The target is the HTH-type transcriptional regulator PecS from Alteromonadales.

Target sequence: MPDLNTKPMALIARLQQTTKEINGELCTSFEHYKLTDASFDVLATLLRAGPPHSLSPSELLEQMHITSGTMTTRIDKLEKKALVKRKTKKHDKRSVSVALTKKGLKLIDEVILEHVKTQEKIVSVFDQEEQFIFNALLEKYLAHSVNKKK

Starting binder sequence: MTAEERIILHLKGFGISEAEAISIVRGASSEEDLYRRMDKAFKERKISAGYFFSAVVFVKAML

The predicted pose of the binder on its target:
């Protein structure tokens, strides 16, 4: 095997390890606030809905693409922390909504800003020019990958 | 690069085509309409609300 090119192997291994390290760092912003990724997703989805930051469990499921069993547990944990509140609609007691509390709204606003700061810290190993070049290379690959699936 | 070009590039990083990203940025009638269009495109691609808000923070910094 005298002509085997091993440079692609090293490149792919570095990319995979880099992704793993970045994912670990992104999770730290949730741990500071004692939130799981799952809990963050529920709070962020309610915020995304706009005032009054309220969705039915079925609307949450639709936007988050998860099973109903998992959703009930997530809502229970968040309600126990007073970050969300379940409400029955006035004229339809079978209609339940889940809404951010004032505490929940304050928390998710803070967590989002911290998450963005964590993203900035992660990429700060590169200067702006390096970030631009790196992003362009990633876009080139992703554009090719998308076209290949057509 | 202009702010528009930076935003278009940023949206493409989420798998949005260049044509769609241009339509979102240049077709928006207001900042709120821009976020609404971004939200729709992100939801279609099943991108989490967390990444949507990170993109909103990025866009606000460009404007």

Every structure and binding effect described here is computed, and none has been measured.

What happens when the binder changes lysine 12 to asparagine and phenylalanine 53 to alanine? The mutant scores below the starting design. Lys12 in helix 1 only grazes the target's Glu139, whereas Phe53 in helix 4 rests against the target's Leu47, Arg48 and Ile112. The mutant cannot be placed reliably. Losing the ring's nonpolar surface is the likelier cause, but the two substitutions are not tested separately.

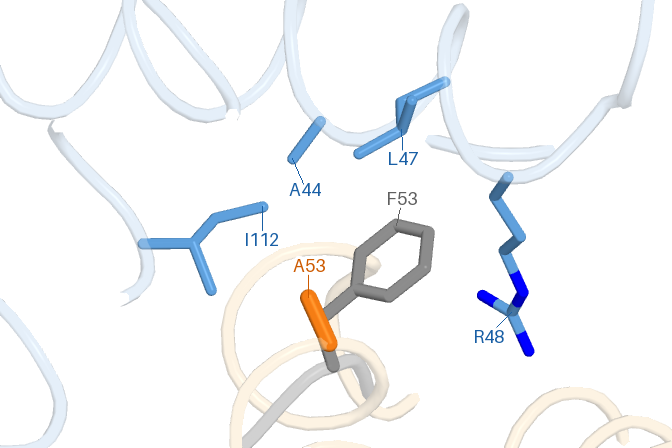
Phenylalanine 53 to alanine, with the old side chain gray, the new one orange and the target's Ala44, Leu47, Arg48 and Ile112 blue. These views use one predicted model apiece and draw its polar contacts as dashes; the description keeps to bonds found in a majority of the models.

How does glycine 50 to tryptophan fare? Predicted affinity is lower than for the starting design. Gly50, in helix 4, lightly brushes the target's Phe40 and Ala44, and with tryptophan there no dependable binding arrangement emerges. Having no side chain probably lets glycine bring the helix close to the target.

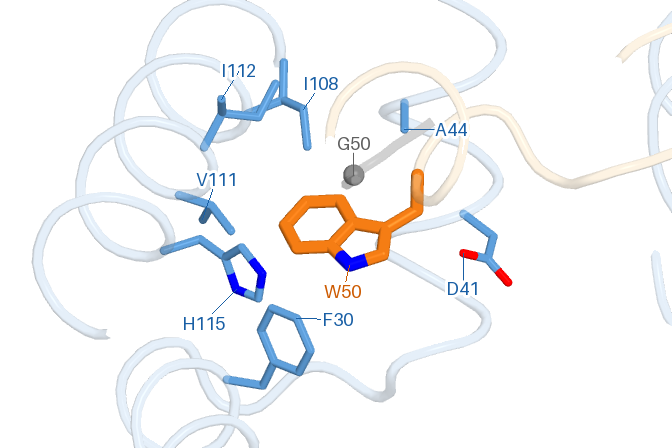
Glycine 50 to tryptophan, near the target's Asp41, Ala44, Ile112 and His115.

What does phenylalanine 53 to leucine do? This mutant is a far better predicted binder and becomes the incumbent, the design that further substitutions build on. Leucine keeps the contacts with the target's Leu47 and Ile112, and trades Arg48 for Ala44. A compact, branched side chain seems to fit this nonpolar patch better than a flat ring.

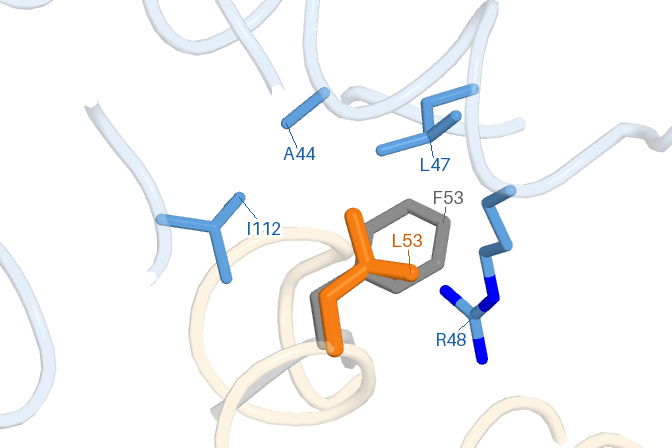
Phenylalanine 53 to leucine, with the target's Ala44, Leu47, Arg48 and Ile112.

What about serine 54 to tyrosine? The modelled interaction gets weaker. Ser54, in helix 4, hydrogen bonds to the target's Gln119. Tyrosine instead bonds to the target's His115 and lies against that residue, Phe40, Ile112 and Val116. Meanwhile, the backbone of the binder's Ile47 loses its hydrogen bond to the target's Arg48. The extra contact apparently cannot repay the loss of the original bonds.

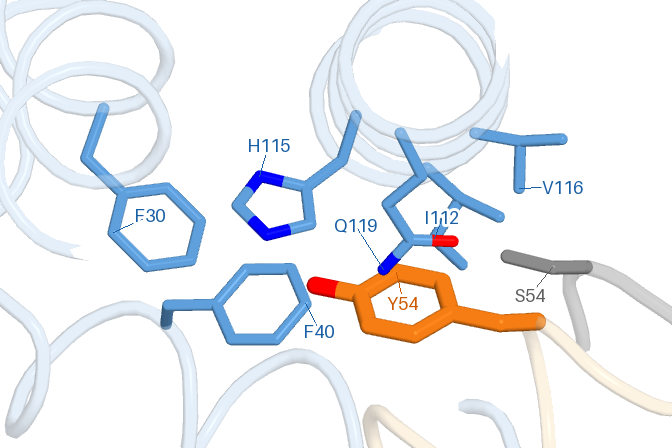
Serine 54 to tyrosine, among the target's Phe40, Ile112, His115, Val116 and Gln119.

How does valine 57 to glutamate compare? It scores below the incumbent. Val57, further along helix 4, sits against the target's Leu113 and Val116. Glutamate keeps both neighbors and also reaches Ile112, but it brings a charge into nonpolar surroundings, where shedding its water is probably costly.

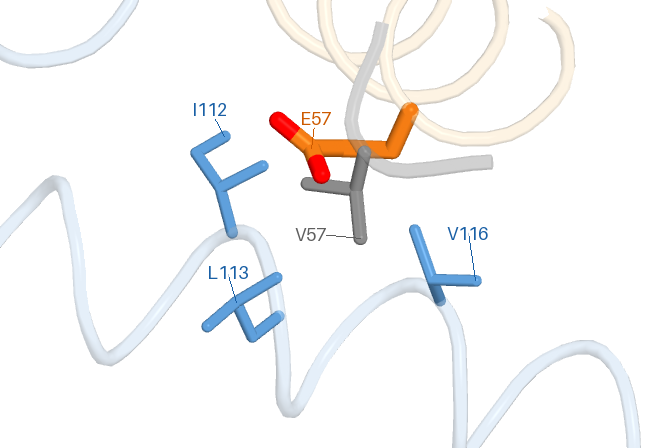
Valine 57 to glutamate, beside the target's Ile112, Leu113 and Val116.

What comes of pairing alanine 49 to threonine with phenylalanine 52 to glutamate? Predicted affinity is much lower. In helix 4 of the incumbent, Ala49 nestles among the target's Ala44, Thr45 and Arg48, and Phe52 leans on the same arginine. The mutant's position on the target is uncertain. Threonine may crowd a tight spot, or glutamate may be a poor replacement for the ring despite its complementary charge.

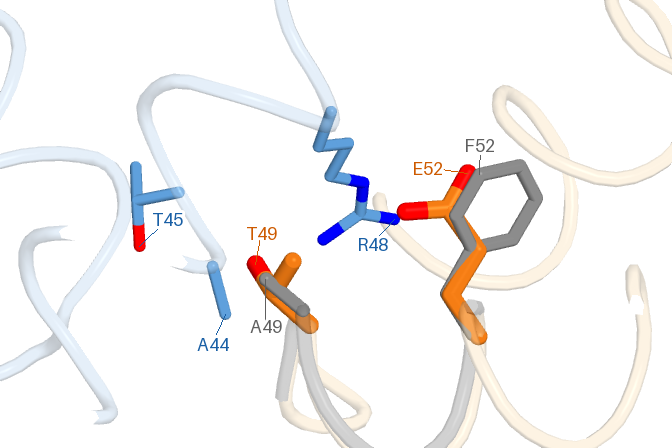
Alanine 49 to threonine and phenylalanine 52 to glutamate, overlaid on the incumbent's pose by the target's Ala44, Thr45 and Arg48.

What is the effect of glycine 50 to leucine? It is predicted to destabilize the complex greatly. The incumbent's glycine skims the target's Phe40, Ala44, Ile112 and His115. Leucine presses on His115, and the backbone bond from the binder's Ile47 to the target's Arg48 disappears, suggesting that bulk here shifts how the binder sits.

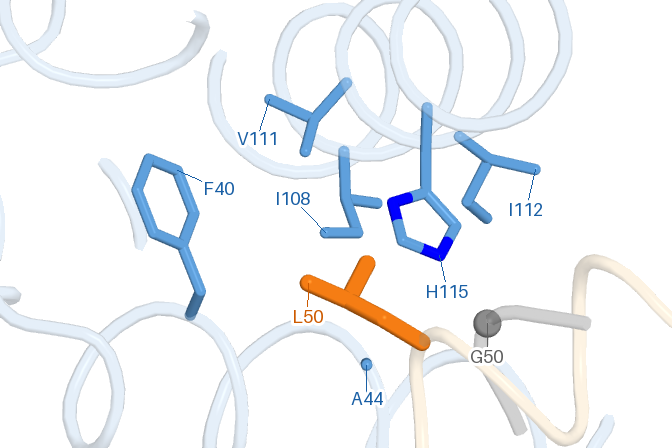
Glycine 50 to leucine, with the target's Phe40, Ala44, Ile112 and His115.

Where does aspartate 39 to isoleucine land? It scores far below the incumbent. Asp39, in helix 3, forms a salt bridge with the target's Arg48. Isoleucine has no charge to offer, and the prediction settles on no clear complex, so this pairing probably helps anchor the binder.

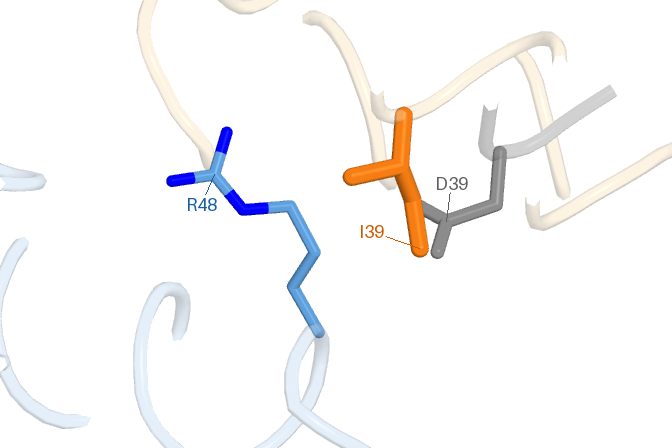
Aspartate 39 to isoleucine, next to the target's Arg48.

What if lysine 46 to serine comes with alanine 49 to tryptophan? The result is a much poorer predicted binder. Lys46, in the loop before helix 4, contacts the target's His65, while Ala49 fits against the target's Ala44, Thr45 and Arg48. The mutant has no trustworthy placement. Tryptophan may well be too big for a space that suits a methyl group, though losing the lysine could also contribute.

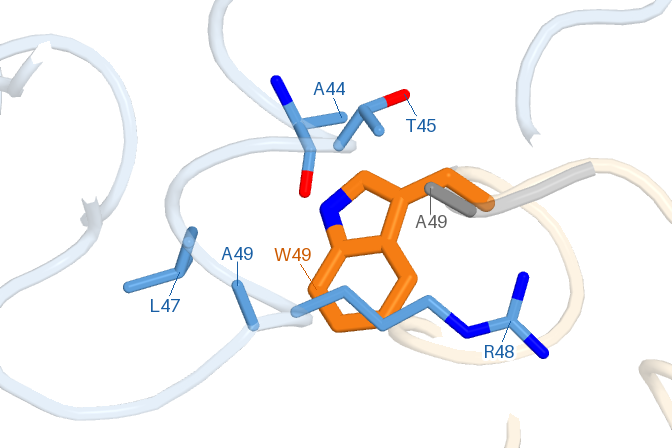
Alanine 49 to tryptophan, overlaid on the incumbent's pose near the target's Ala44, Thr45, Leu47 and Arg48.

How do glycine 13 to histidine and serine 48 to tryptophan do together? The modelled interaction gets far weaker. Gly13, in helix 1, makes a backbone hydrogen bond to the target's Asn135, and the binder's loop residue Ser48 has only glancing contact with the target's Arg48. The mutant does not dock convincingly. Either larger side chain could obstruct the approach, and the pair does not reveal which.

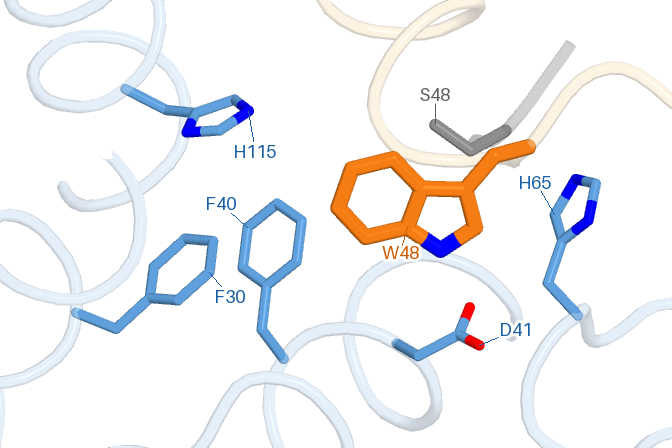
Serine 48 to tryptophan, with the target's Phe40, Asp41, His65 and His115.

What follows from isoleucine 47 to tyrosine? Predicted affinity is higher, and the mutant takes over as incumbent, carrying Leu53 with it. Ile47, in the loop, bonds to the target's Arg48 through its backbone, whereas tyrosine only brushes that arginine in this model. The contacts do not explain the gain.

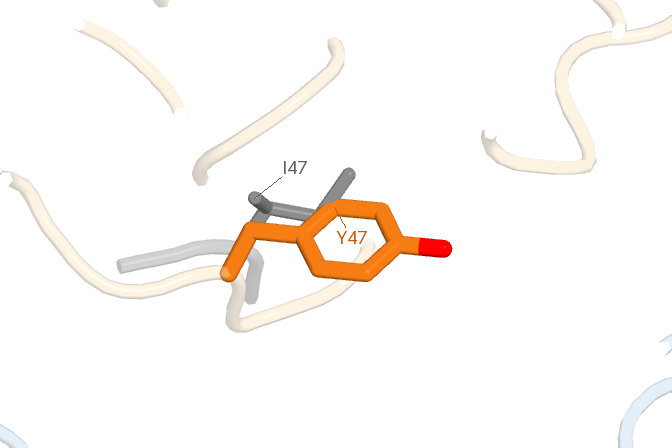
Isoleucine 47 to tyrosine, with no target residue near enough to be drawn.

How does the complex respond to phenylalanine 52 to tyrosine? The substitution is predicted to destabilize it substantially. Both rings lie against the target's Arg48, and the binder's Asp39 gains a backbone hydrogen bond to that residue. However, the target's Gln119 loses both its contact with the binder's Tyr51 and its hydrogen bond to Ser54. One added hydroxyl may be enough to reseat helix 4.

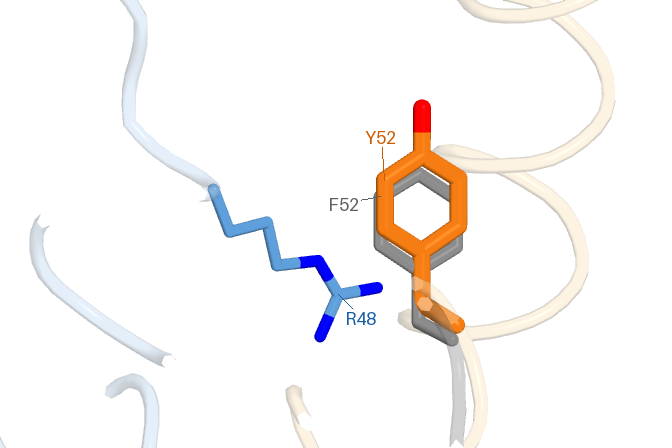
Phenylalanine 52 to tyrosine, beside the target's Arg48.

And phenylalanine 52 to leucine? This mutant scores far below the incumbent. The ring that rested on the target's Arg48 is gone, and no reliable binding geometry is found. Nonpolar character alone seems insufficient here, perhaps because an aromatic face is an especially good partner for arginine's flat, positively charged end.

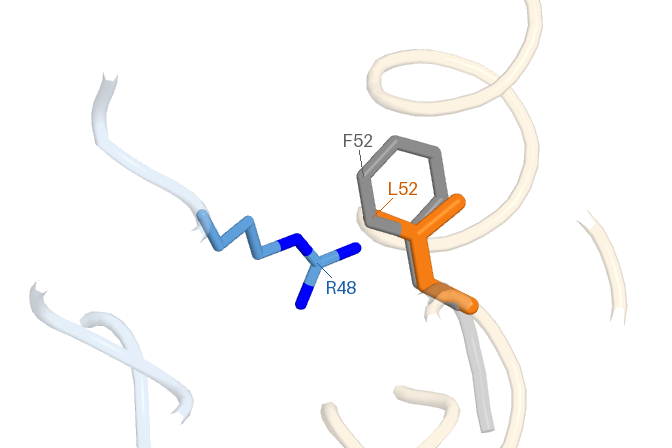
Phenylalanine 52 to leucine, overlaid on the incumbent's pose next to the target's Arg48.

What does glycine 50 to glutamine bring? Predicted affinity is far lower. Where glycine just skirts the target's Phe40, Ala44 and His115, glutamine sits against Phe40 and hydrogen bonds to the target's Asp41. The binder's Tyr51, though, loses contact with the target's Gln119. Making room for the side chain probably costs more than its new bond returns.

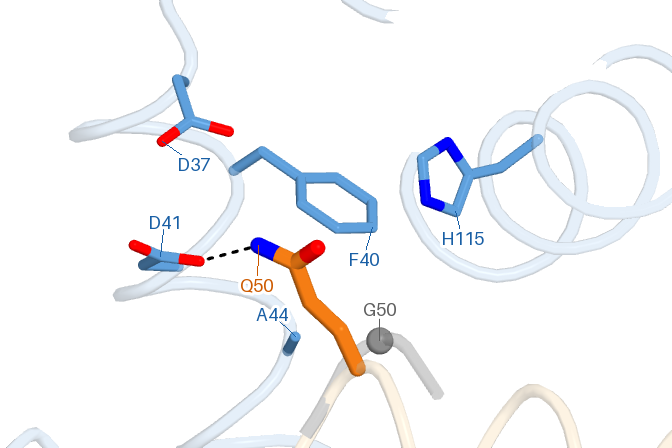
Glycine 50 to glutamine, among the target's Asp37, Phe40, Asp41, Ala44 and His115.

How about glycine 50 to asparagine? It gives a much poorer predicted binder than the incumbent. The shorter amide replaces glycine's light contacts with packing against the target's Phe40 and a hydrogen bond to His115, and again the binder's Tyr51 parts from the target's Gln119. Aromatic, aliphatic and polar replacements all lose here, which points to a shortage of space.

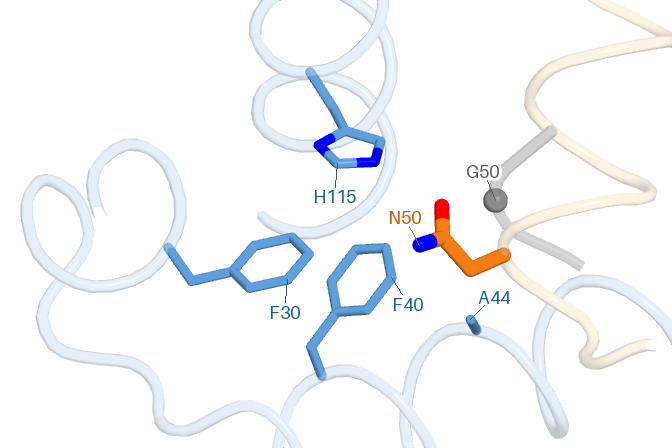
Glycine 50 to asparagine, with the target's Phe30, Phe40, Ala44 and His115.

What happens with tyrosine 51 to threonine plus phenylalanine 58 to valine? The modelled interaction gets stronger, and both helix 4 substitutions join the incumbent. Tyr51 rests on the target's Gln119, while threonine has no consistent target contact. Phe58 has none either, and valine just reaches the target's Val116. These contacts do not account for the gain, and neither substitution can be credited alone.

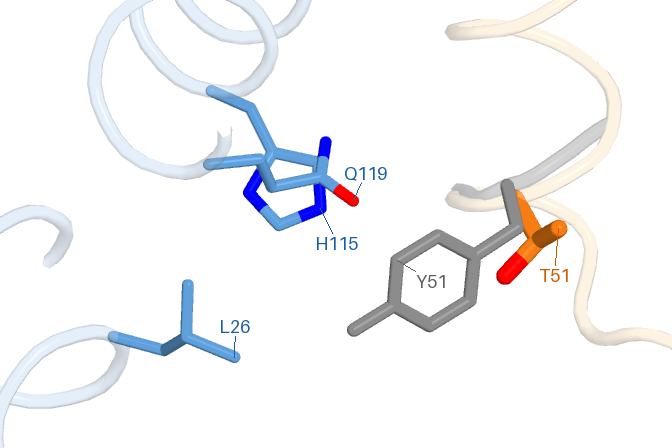
Tyrosine 51 to threonine, near the target's Leu26, His115 and Gln119.

How does leucine 53 to tyrosine turn out? It scores far below the incumbent. Leucine fits against the target's Ala44, Leu47 and Ile112. Tyrosine exchanges Ala44 for Arg48 and hydrogen bonds to the target's backbone at Leu47 and Arg48, while the binder's Asp39 gains packing against that arginine. The ring has the same neighbors as the original phenylalanine, suggesting that shape matters more here than added bonds.

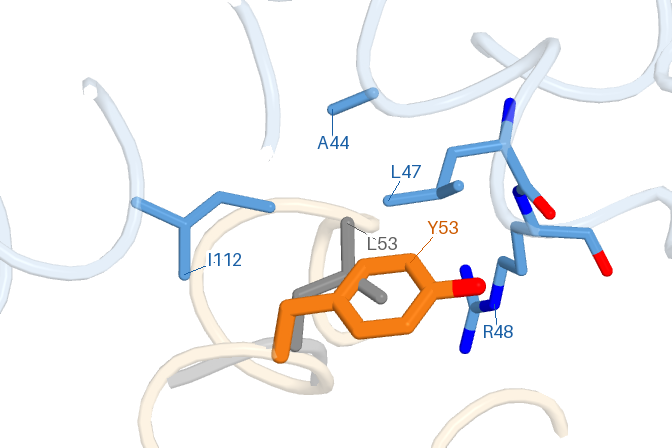
Leucine 53 to tyrosine, with the target's Ala44, Leu47, Arg48 and Ile112.

What results from aspartate 39 to tryptophan together with valine 58 to tryptophan? Predicted affinity is much lower. The pair removes the salt bridge to the target's Arg48 and adds bulk where valine grazes the target's Val116, and the mutant's binding position is unresolved. Losing the charge is a plausible cause, given the isoleucine result at 39, but Trp58 may share the blame.

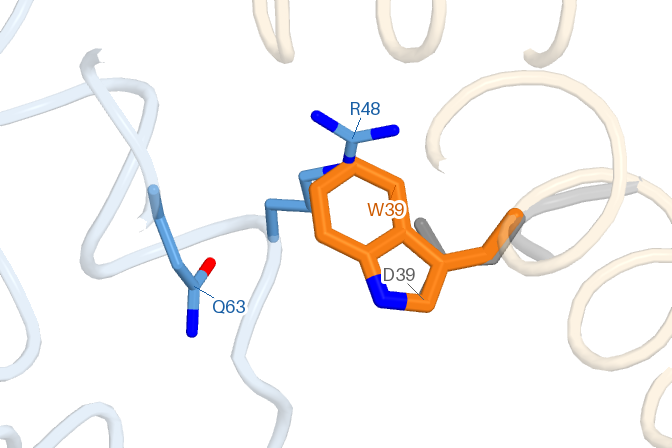
Aspartate 39 to tryptophan, overlaid on the incumbent's pose near the target's Arg48 and Gln63.

The best design overall combines isoleucine 47 to tyrosine, tyrosine 51 to threonine, phenylalanine 53 to leucine and phenylalanine 58 to valine. It is a far better predicted binder than the start, and its interface is modelled with confidence.

Final binder sequence: MTAEERIILHLKGFGISEAEAISIVRGASSEEDLYRRMDKAFKERKYSAGTFLSAVVVVKAML

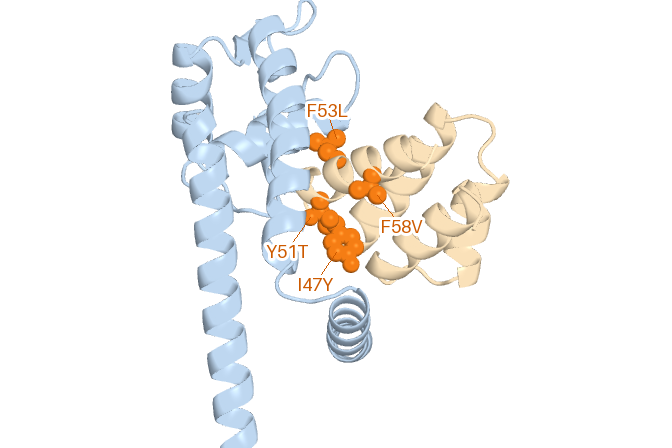
The whole final complex, with the target pale blue, the binder pale orange and the side chains that differ from the start as orange spheres.

For this target, the predictions favor a binder that seats helix 4 closely and surrounds the target's Arg48. That arginine takes a salt bridge from the binder's Asp39, an aromatic contact from Phe52 and a backbone hydrogen bond from position 47, which the final model shows with tyrosine in place. Compact nonpolar side chains suit the neighboring surface: Ala49 against the target's Ala44 and Thr45, Leu53 against its Ala44, Leu47 and Ile112, and Val57 against its Leu113 and Val116. Hydrogen bonds from Ser54 to the target's Gln119 and from the Gly13 backbone to its Asn135 round out the site. Tyr47 and the pairing of Thr51 with Val58 are also favored, for reasons the contacts leave open.

The predictions argue against adding a side chain at binder position 50, removing the negative charge at 39, swapping Phe52 for leucine or even tyrosine, placing a ring at 53 or 54, or putting glutamate at 57. Larger side chains often gain contacts while disturbing existing ones, so the modelled preference is for a close, uncrowded fit.